The starting design is an antibody Fv directed at shikimate dehydrogenase from Bacteroidota, and the modelling finds no convincing way for it to sit on that target. Every structure and binding effect described here is a prediction from computer-built interfaces, with nothing measured.

The target sequence, possibly a single domain of the enzyme: MAAGSATVVQPVADGDQQGIIQALVLGTGGASKAVCFGLEQLGVPYVCVSRTPGPDRLTYEALTADLYQSHRLIVNTTPLGMSPKTETCPPLDYDRLGEGYLLFDLVYNPAMTRFLNEGAVRGALVKNGLEMLHLQAEAAWAIWQG

The starting design: VH: EVQLQESGPSLVKPSQTLSLTCSVTGDSRRVPALSWIRKFPGNKLEYMGYINYFGFTLYHPSLKSRISITRDTSKNQHYLQLSSVTTEDTATYYCANTQKNYWGEGTLVTVSA VL: DIVLTQSPATLSVTPGDSVSLSCRASQSVGSNLHWYQQKSHESPRLLIKYGFLLRSGIPSRFSGSGSGTDFTLSINSVETEDFGMYFCQQFYRNHPTFGGGTKLEIK

The two are predicted to dock like this:
């Protein structure tokens, strides 16, 4: 537990080195609040993203290249992509994703949502809600950071 | 509502250990992780470190050999210890959760013989 | 360490003036630059996240811009409650650091 957190929160580097891990939380409902609580427990900064403007959140259109660069954990808490509407996904700029990104989708049916697939084909590490439950207590950040 | 309050001695002698407590009252669930920040004379701020809900810590590299941040979840208290202090450690010390924008009132600690 | 240099150190203005405060980072921090206000005898207060995102409850006369190494906090039509210290902070590389501050004072 302690070693994992130290790895996650101490990206010490000169030049072009790893930054502190930050998250985008897609959606603003009850599932989003649960994810945000977990991120706060981990000490992971986050910003909520939704289709509509509101306090302390961004719209998808407001996401800049720099925000994608610094927020390498992306958690879908919306129902987009859930069966039977499996063709839907959050309206991210998926071409900005790739290696060094970690995507979690709380949708577990299907197990490989369009959101996860769009990231995986570009080299992102992807997990659904079942896998997240297995890793949550072990500070999954440290494990995936290596 | 959440309130944070620092407490501890206002005067510490050089070479001793500075020890401060941050008490969290109200809905402590809103402050699951906590940082210590200090403000030097001349208004310079320094992020000292934090502790998350699971007990993991991050420390400023220049303080790493002297700092310890701990907590007691049963008392809703967090603790800062800074060993081997010098007059350069004179500052106002804050506990905070900067992500949620909760800050204590700050407590001035003077290090003087 | 990422050094944040704020200028000017002091800015004297009359209420109603519009002002801009500068923060320059020694290395790129992308958009990971945040602005705090600290009024006399108060704790710091977060104004702007990520260089531009205005925090809920902060008056719209505050705005932020910039990315990379050069950031600006703007106050359109300064009000008497705006006087105090303004700090930028990066929370991106290494460990968090703060700028040296700009004091906004009444002329």
């Amino acid at each position: 537990m302690a070693a994992g957190s130290a790895t996650v929160v101490q990206p010490v580097a000169d030049g072009d080195q790893q930054g502190i891990i930050q998250a985008l939380v897609l959606g603003t409902g009850g599932a989003s609040k649960a994810v945000c609580f977990g991120l706060e427990q981990l000490g992971v900064p986050y910003v909520c993203v939704s289709r509509t403007p509101g306090p302390d959140r961004l719209t998808y259109e407001a996401l800049t290249a720099d925000l994608y660069q610094s927020h390498r954990l992306i958690v879908n808490t919306t129902p987009l992509g859930m069966s039977p509407k499996t063709e839907t996904c959050p309206p991210l700029d998926y071409d900005r994703l790739g290696e060094g990104y970690l995507l979690f989708d709380l949708v577990y049916n299907p197990a490989m949502t369009r959101f996860l697939n769009e990231g995986a084909v570009r080299g992102a590490l992807v997990k659904n809600g079942l896998e997240m439950l297995h890793l949550q207590a072990e500070a999954a950040w440290a494990i995936w950071q290596g | 509502e959440v309130q944070l309050q620092e407490s501890g001695p206002s005067l510490v002698k050089p070479s001793q250990t500075l020890s401060l407590t941050c008490s969290v009252t109200g809905d402590s669930r809103r402050v699951p992780a906590l940082s210590w920040i200090r403000k030097f004379p001349g208004n310079k701020l320094e992020y000292m470190g934090y502790i998350n809900y699971f007990g993991f810590t991050l420390y400023h590299p220049s303080l790493k050999s002297r700092i310890s941040i701990t907590r007691d979840t049963s008392k809703n208290q967090h603790y800062l210890q800074l060993s081997s202090v010098t007059t350069e450690d004179t500052a106002t010390y804050y506990c905070a959760n900067t992500q949620k924008n909760y800050w204590g009132e700050g407590t001035l600690v003077t290090v003087s013989a | 360490d990422i050094v944040l240099t704020q200028s000017p150190a002091t800015l004297s203005v009359t209420p109603g003036d519009s002002v801009s405060l500068s923060c320059r980072a020694s290395q790129s921090v992308g958009s990971n630059l945040h602005w705090y206000q600290q009024k006399s005898h108060e704790s710091p207060r977060l104004l702007i996240k990520y260089g531009f995102l205005l925090r809920s409850g902060i008056p719209s006369r505050f705005s932020g811009s910039g990315s990379g190494t050069d950031f600006t906090l703007s106050i359109n039509s300064v009000e008497t409650e705006d006087f105090g210290m303004y700090f930028c902070q990066q929370f991106y590389r290494n460990h968090p650091t703060f700028g040296g501050g700009t004091k906004l004072e009444i002329k």

H: and L: mark the binder's heavy and light chains, and residues without a prefix belong to the target. Numbering runs sequentially along each chain. Each candidate is made from the parent, the best design so far, and compared with it.

The first candidate, H:Ala33Tyr + L:Tyr92Leu, ranks worse. It puts a bulky ring into CDR-H1 and removes one from CDR-L3. Neither it nor the parent has a reliable placement, so contacts cannot explain the result, and the starting design stays the parent.

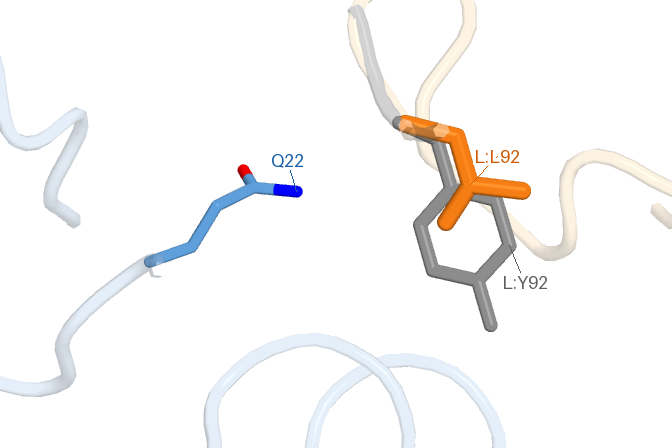
L:Tyr92Leu near Gln22, with the old binder laid onto the new pose, the old side chain gray, the new one orange and target residues blue. Throughout, dashed lines are the polar contacts of just the one model drawn; the text follows the consensus of the predictions, so the two can differ.

With H:Phe54Leu + L:Ser31Asn, computed binding goes down. CDR-H2 trades an aromatic ring for a smaller hydrophobic group, and CDR-L1 gains an amide. The placement is still too uncertain to interpret, and both changes are dropped.

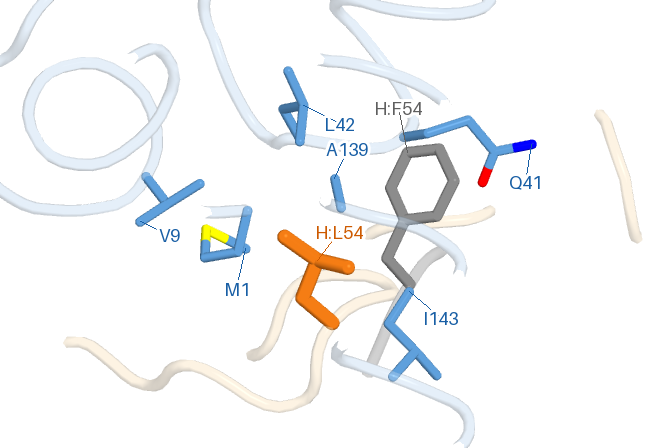
H:Phe54Leu with Val9, Gln41, Leu42, Ala139 and Ile143.

L:Leu53Met + L:Tyr92Trp is expected to be a much stronger binder. A credible pose now emerges. L:Met53 in CDR-L2 rests against Leu58, while L:Trp92 in CDR-L3 lies across Gly19, Gln69 and Ser70 and forms a backbone-to-backbone hydrogen bond with Ile20. A flexible methionine and a broad indole plausibly help the light chain settle, though their contributions cannot be separated. This candidate becomes the parent.

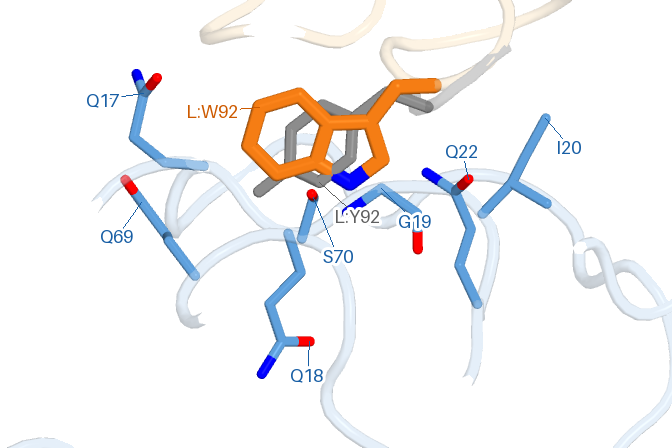
L:Tyr92Trp with Gly19, Ile20, Gln69, Ser70 and nearby target residues.

H:Phe54Ile + L:Ser31Pro ranks far worse. In the parent, H:Phe54 leans on Gln41 and Leu42 of a target helix, and L:Ser31 only grazes Thr64, Asp66 and Leu67. The candidate loses its defined pose. Isoleucine may cover the helix less well than a flat ring, or proline may distort CDR-L1. Neither is kept.

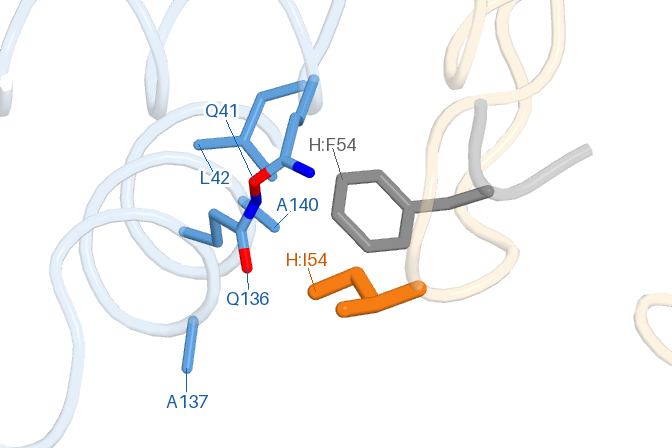
H:Phe54Ile with Gln41, Leu42, Gln136, Ala137 and Ala140.

Computed binding drops sharply for H:Tyr53Arg + H:Phe56Val, both in CDR-H2. H:Arg53 keeps the tyrosine's contact and backbone hydrogen bond with Gln41, and position 56 merely moves from brushing Trp141 to brushing Thr7. H:Phe54 loses touch with Gln41, but new contacts appear elsewhere, including L:Met53 with Asp56 and Arg57. These shifts do not clearly explain so large a drop, and the parent stands.

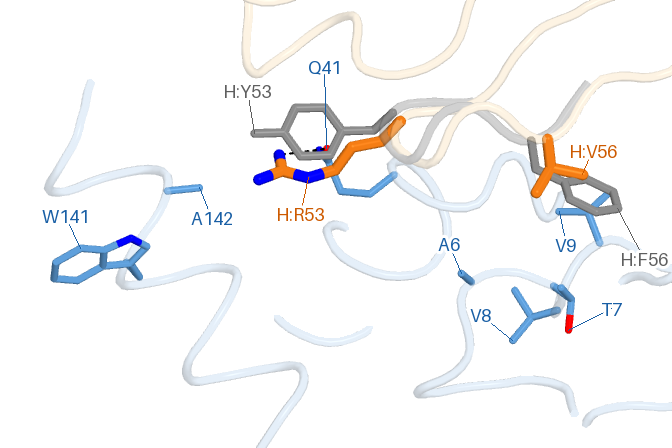
H:Tyr53Arg + H:Phe56Val with Thr7, Gln41, Trp141 and their neighbours.

The pair H:Tyr53Leu + L:Trp92Tyr is predicted to be very harmful. H:Leu53 still touches Gln41 but lacks the backbone hydrogen bond, and H:Phe54 again comes away from Gln41. L:Tyr92 keeps the bond to Ile20 and the contact with Ser70 while giving up Gly19 and Gln69. Either set of losses could matter, and the candidate is set aside.

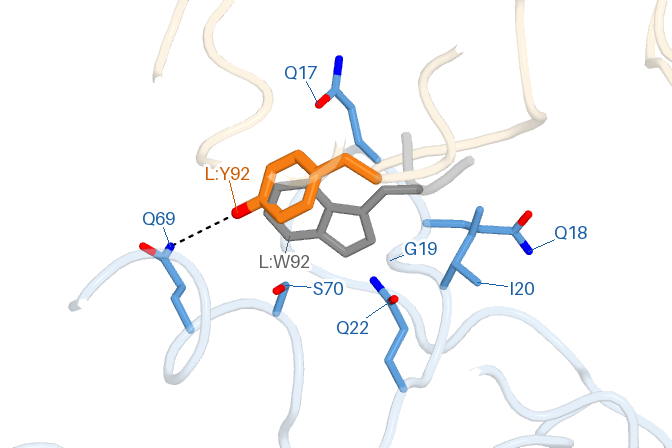
L:Trp92Tyr with Gly19, Ile20, Gln69, Ser70 and surrounding residues.

H:Asn52Phe + H:Tyr53His is expected to be a far weaker binder. The parent's H:Asn52, in CDR-H2, sits against Leu42 and hydrogen-bonds to its backbone, beside the link from H:Tyr53 to Gln41. Phenylalanine is larger and cannot make that side-chain bond, which may be why no dependable pose remains. The parent is unchanged.

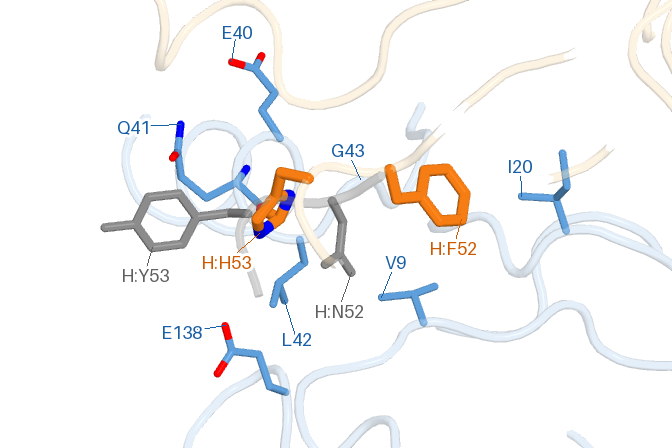
H:Asn52Phe + H:Tyr53His with Glu40, Gln41, Leu42 and Gly43 among the target residues shown.

For L:Ser31Asn + L:Phe91Ile, computed binding goes up. Where serine made only glancing contact, L:Asn31 hydrogen-bonds to Thr64 and fits against Asp66 and Leu67, as suits a longer polar side chain. In CDR-L3, L:Ile91 meets Gln22 in place of the phenylalanine's partners, Ile20 and Pro45. The pose shifts: H:Gln99 gains a hydrogen bond to the Val44 backbone, L:Ser56 gains one to Asp56, and L:Pro96 leaves Ile20.

Both changes are carried forward. L:Ser31Asn appeared earlier in a losing pair, so its value may depend on its partner or on an established pose.

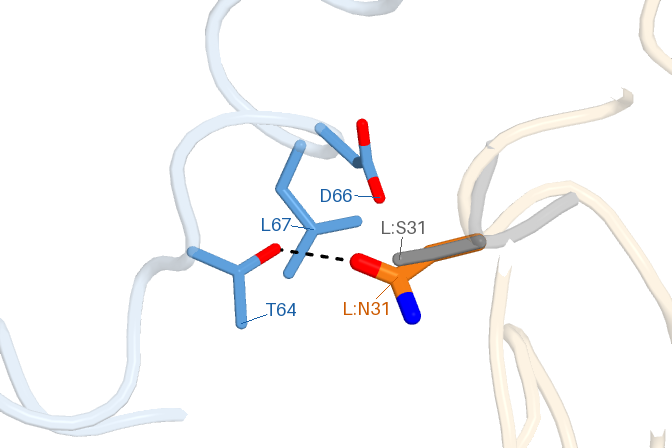
L:Ser31Asn with Thr64, Asp66 and Leu67.

H:Tyr53Asp + L:Arg93Phe ranks much worse. L:Arg93 in CDR-L3 has a salt bridge with Asp14 and lies along Gln17, and phenylalanine cannot replace that charge pairing. H:Asp53 meanwhile puts a negative charge by Gln41, next to the acidic Glu40. Either could explain why the placement becomes uncertain, and both are discarded.

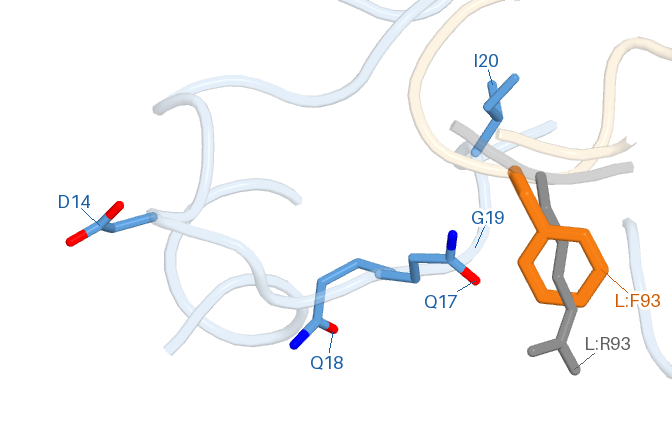
L:Arg93Phe with Asp14, Gln17, Gln18, Gly19 and Ile20.

Next comes H:Ala33Lys + H:Asn52Tyr, predicted to be strongly harmful. H:Ala33 only skims Glu40, and although lysine might in principle pair with that acid, the candidate has no trustworthy pose. A ring again displaces the asparagine that bonds to the Leu42 backbone, so crowding at this helix is a reasonable guess. The parent stays.

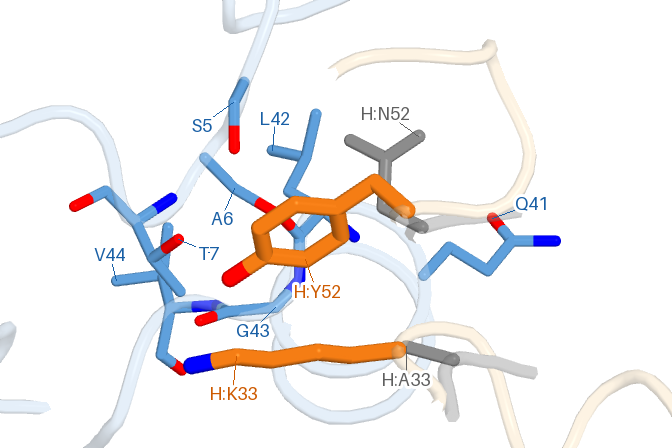
H:Ala33Lys + H:Asn52Tyr, laid onto the parent's pose, with Gln41, Leu42, Gly43, Val44 and nearby residues.

H:Pro32Gly + L:Trp92Leu is expected to be a stronger binder. Both side chains touch less than before: H:Gly32 in CDR-H1 just brushes Glu40 and Gln41, where proline pressed against them, and L:Leu92 gives up Ser70 while keeping the backbone bond to Ile20. However, the pose shifts, H:Ala33 gains a backbone-to-backbone hydrogen bond with Glu40, and H:Phe56 reaches Val12.

Glycine's flexibility may let the loop approach the helix, though neither change is tested alone. The indole at L:92 appears dispensable in this setting, and the candidate becomes the parent.

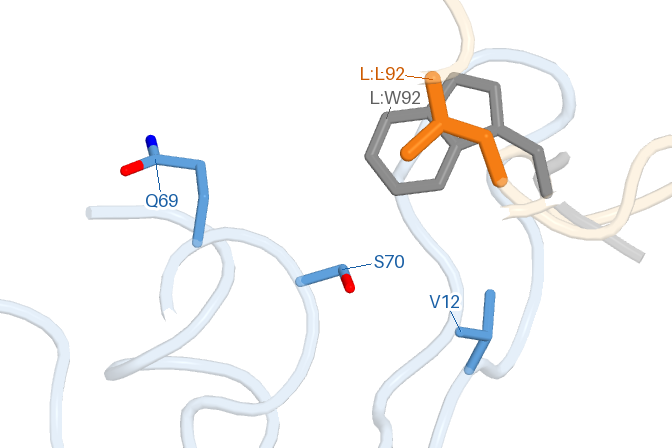
L:Trp92Leu with Val12, Gln69 and Ser70.

Computed binding falls steeply with H:Phe56Leu + L:Tyr50Phe. H:Phe56 spans Gln10, Pro11 and Val12 in a target loop, whereas leucine reaches only Gln10. In CDR-L2, L:Phe50 keeps the ring contacts with Val47, Leu67 and His71, but without the hydroxyl it loses the hydrogen bonds to Gln22 and His71. H:Gln99 also trades its Val44 bond for contact with Pro45. Lost surface and lost polar pairing probably both count, and neither change is kept.

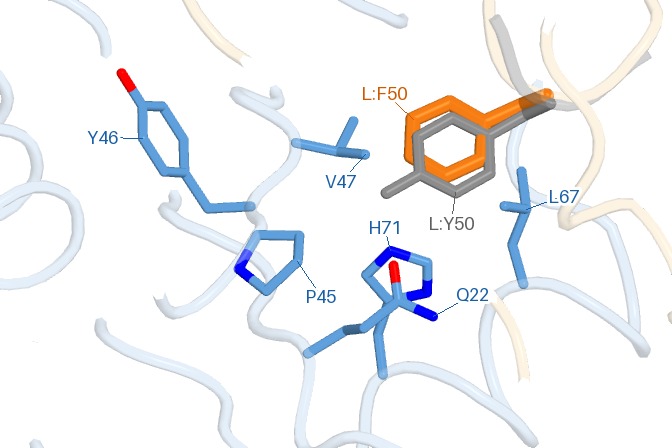
L:Tyr50Phe with Gln22, Val47, Leu67, His71 and neighbouring residues.

H:Tyr53Ile + H:Lys100Arg ranks worse. Locally, little differs: H:Ile53 keeps the contact and backbone bond with Gln41, and H:Arg100 in CDR-H3 preserves the salt bridge to Glu40. But the pose moves, separating H:Phe54 from Gln41, H:Phe56 from Val12 and H:Gln99 from Val44. These losses seem to outweigh a new bond from the H:Arg29 backbone to Gln41, and the parent is retained.

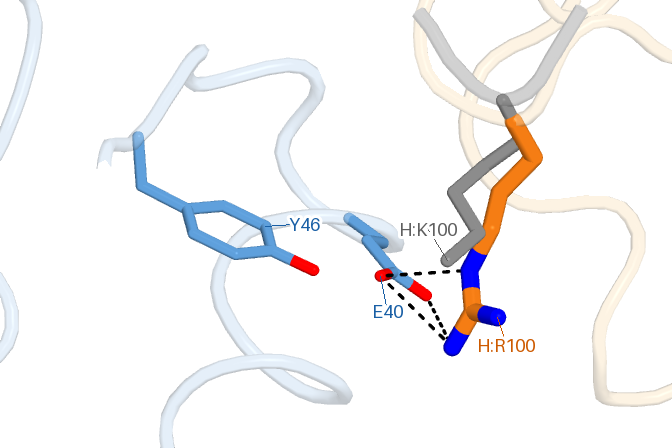
H:Lys100Arg with Glu40 and Tyr46.

The candidate H:Asn52Ser + L:Met53Leu is expected to be a much weaker binder. H:Ser52 still touches Leu42 but, perhaps because it is shorter, makes no bond to its backbone. L:Leu53 keeps Leu58 and loses the Val47 contact that methionine has in the parent. Elsewhere, the H:Gln99 bond moves from Val44 to Tyr46 and L:Ile91 meets Gln22, while H:Phe56 leaves Val12 and L:Asn31 leaves Asp66. Reach may matter at both changed positions, which stay as they were.

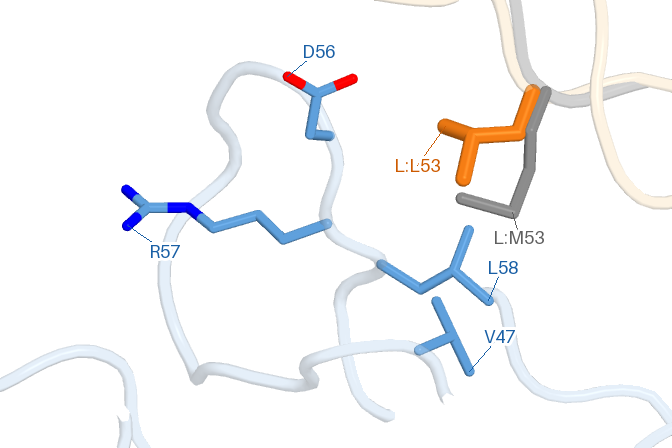
L:Met53Leu with Val47, Asp56, Arg57 and Leu58.

H:Arg29Ser + L:Gly30Arg ranks far below the parent. H:Arg29 in CDR-H1 lies against Phe37, a favourable arrangement for arginine and an aromatic ring, while serine makes no lasting contact. L:Arg30 in CDR-L1 settles against Asp66 and Gln69, where glycine hardly reached Asp66, but forms no salt bridge. H:Phe56 also loses Val12. The added contact apparently fails to compensate, and the pair is dropped.

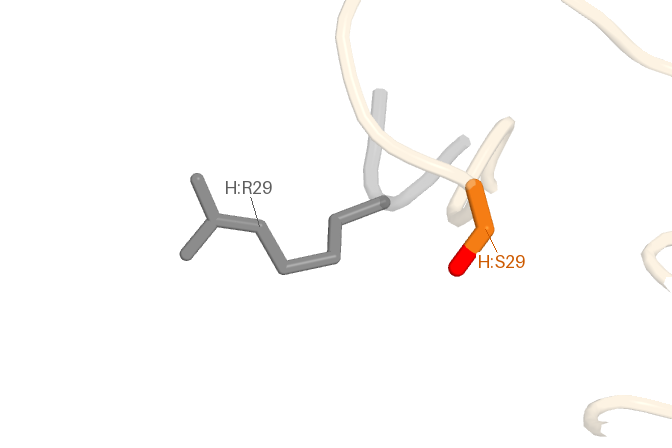
H:Arg29Ser, with the old binder laid onto the new pose and no target residue close enough to draw.

Computed binding goes down with H:Tyr59Phe + L:Tyr50Asn. Position H:59, in CDR-H2, has no persistent target contact either way. L:Asn50 retains only Leu67, losing the contacts with Val47 and His71 and the bonds to Gln22 and His71, which makes it the likelier cause. H:Phe56, H:Gln99 and L:Arg93 lose their links to Val12, Val44 and Gln17, although L:Arg55 gains a salt bridge with Asp56. The parent stands.

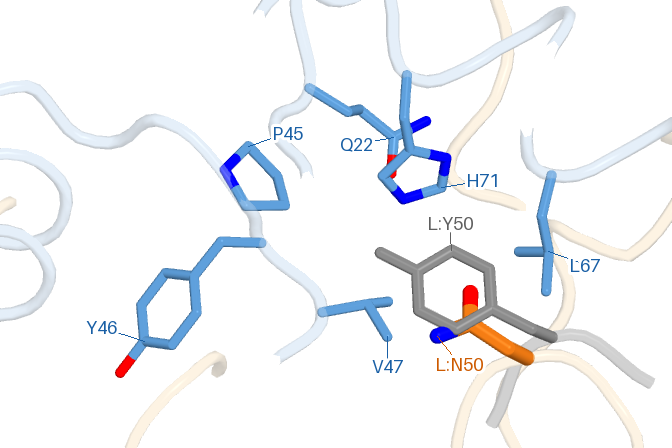
L:Tyr50Asn with Gln22, Val47, Leu67, His71 and adjacent residues.

The best design overall is the parent produced by H:Pro32Gly + L:Trp92Leu. Relative to the start it carries H:Pro32Gly + L:Ser31Asn + L:Leu53Met + L:Phe91Ile + L:Tyr92Leu, ranks far better and has a confidently predicted interface.

Its sequence: VH: EVQLQESGPSLVKPSQTLSLTCSVTGDSRRVGALSWIRKFPGNKLEYMGYINYFGFTLYHPSLKSRISITRDTSKNQHYLQLSSVTTEDTATYYCANTQKNYWGEGTLVTVSA VL: DIVLTQSPATLSVTPGDSVSLSCRASQSVGNNLHWYQQKSHESPRLLIKYGFMLRSGIPSRFSGSGSGTDFTLSINSVETEDFGMYFCQQILRNHPTFGGGTKLEIK

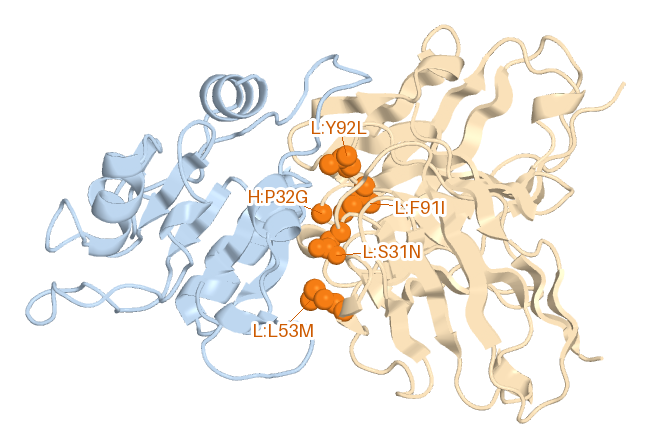
The final complex, with the target pale blue, the binder pale orange and side chains that differ from the start as orange spheres.

Because changes always come in pairs, the preferences at single positions are inferences. On the heavy chain, the predictions favor a close fit to the helix containing Glu40, Gln41 and Leu42, with backbone bonds from H:Ala33 and H:Tyr53 and an amide at H:52 to reach the Leu42 backbone. They favor flexible glycine at H:32, aromatic rings at H:53, H:54 and H:56, arginine at H:29 against Phe37, and a positive charge at H:100 opposite Glu40. H:Gln99 adds a bond to Val44, and the framework residue H:Lys64 pairs with Asp16.

On the light chain, they favor tyrosine at L:50, whose ring covers Val47 and Leu67 while its hydroxyl serves Gln22 and His71. A long hydrophobic side chain at L:53 spans Val47 and Leu58, and asparagines at L:31 and L:32 bond to Thr64, Gln22 and Ser70. CDR-L3 holds the loop from Gly15 to Ile20 through hydrogen bonds from L:Leu92, L:Arg93 and L:Asn94 to the target's backbone, so bulk at L:92 seems optional.

The predictions argue against replacing H:Asn52 or L:Tyr50, trading away the rings at H:53, H:54 and H:56, or removing the arginines at H:29 and L:93, since every candidate that does so ranks below its parent.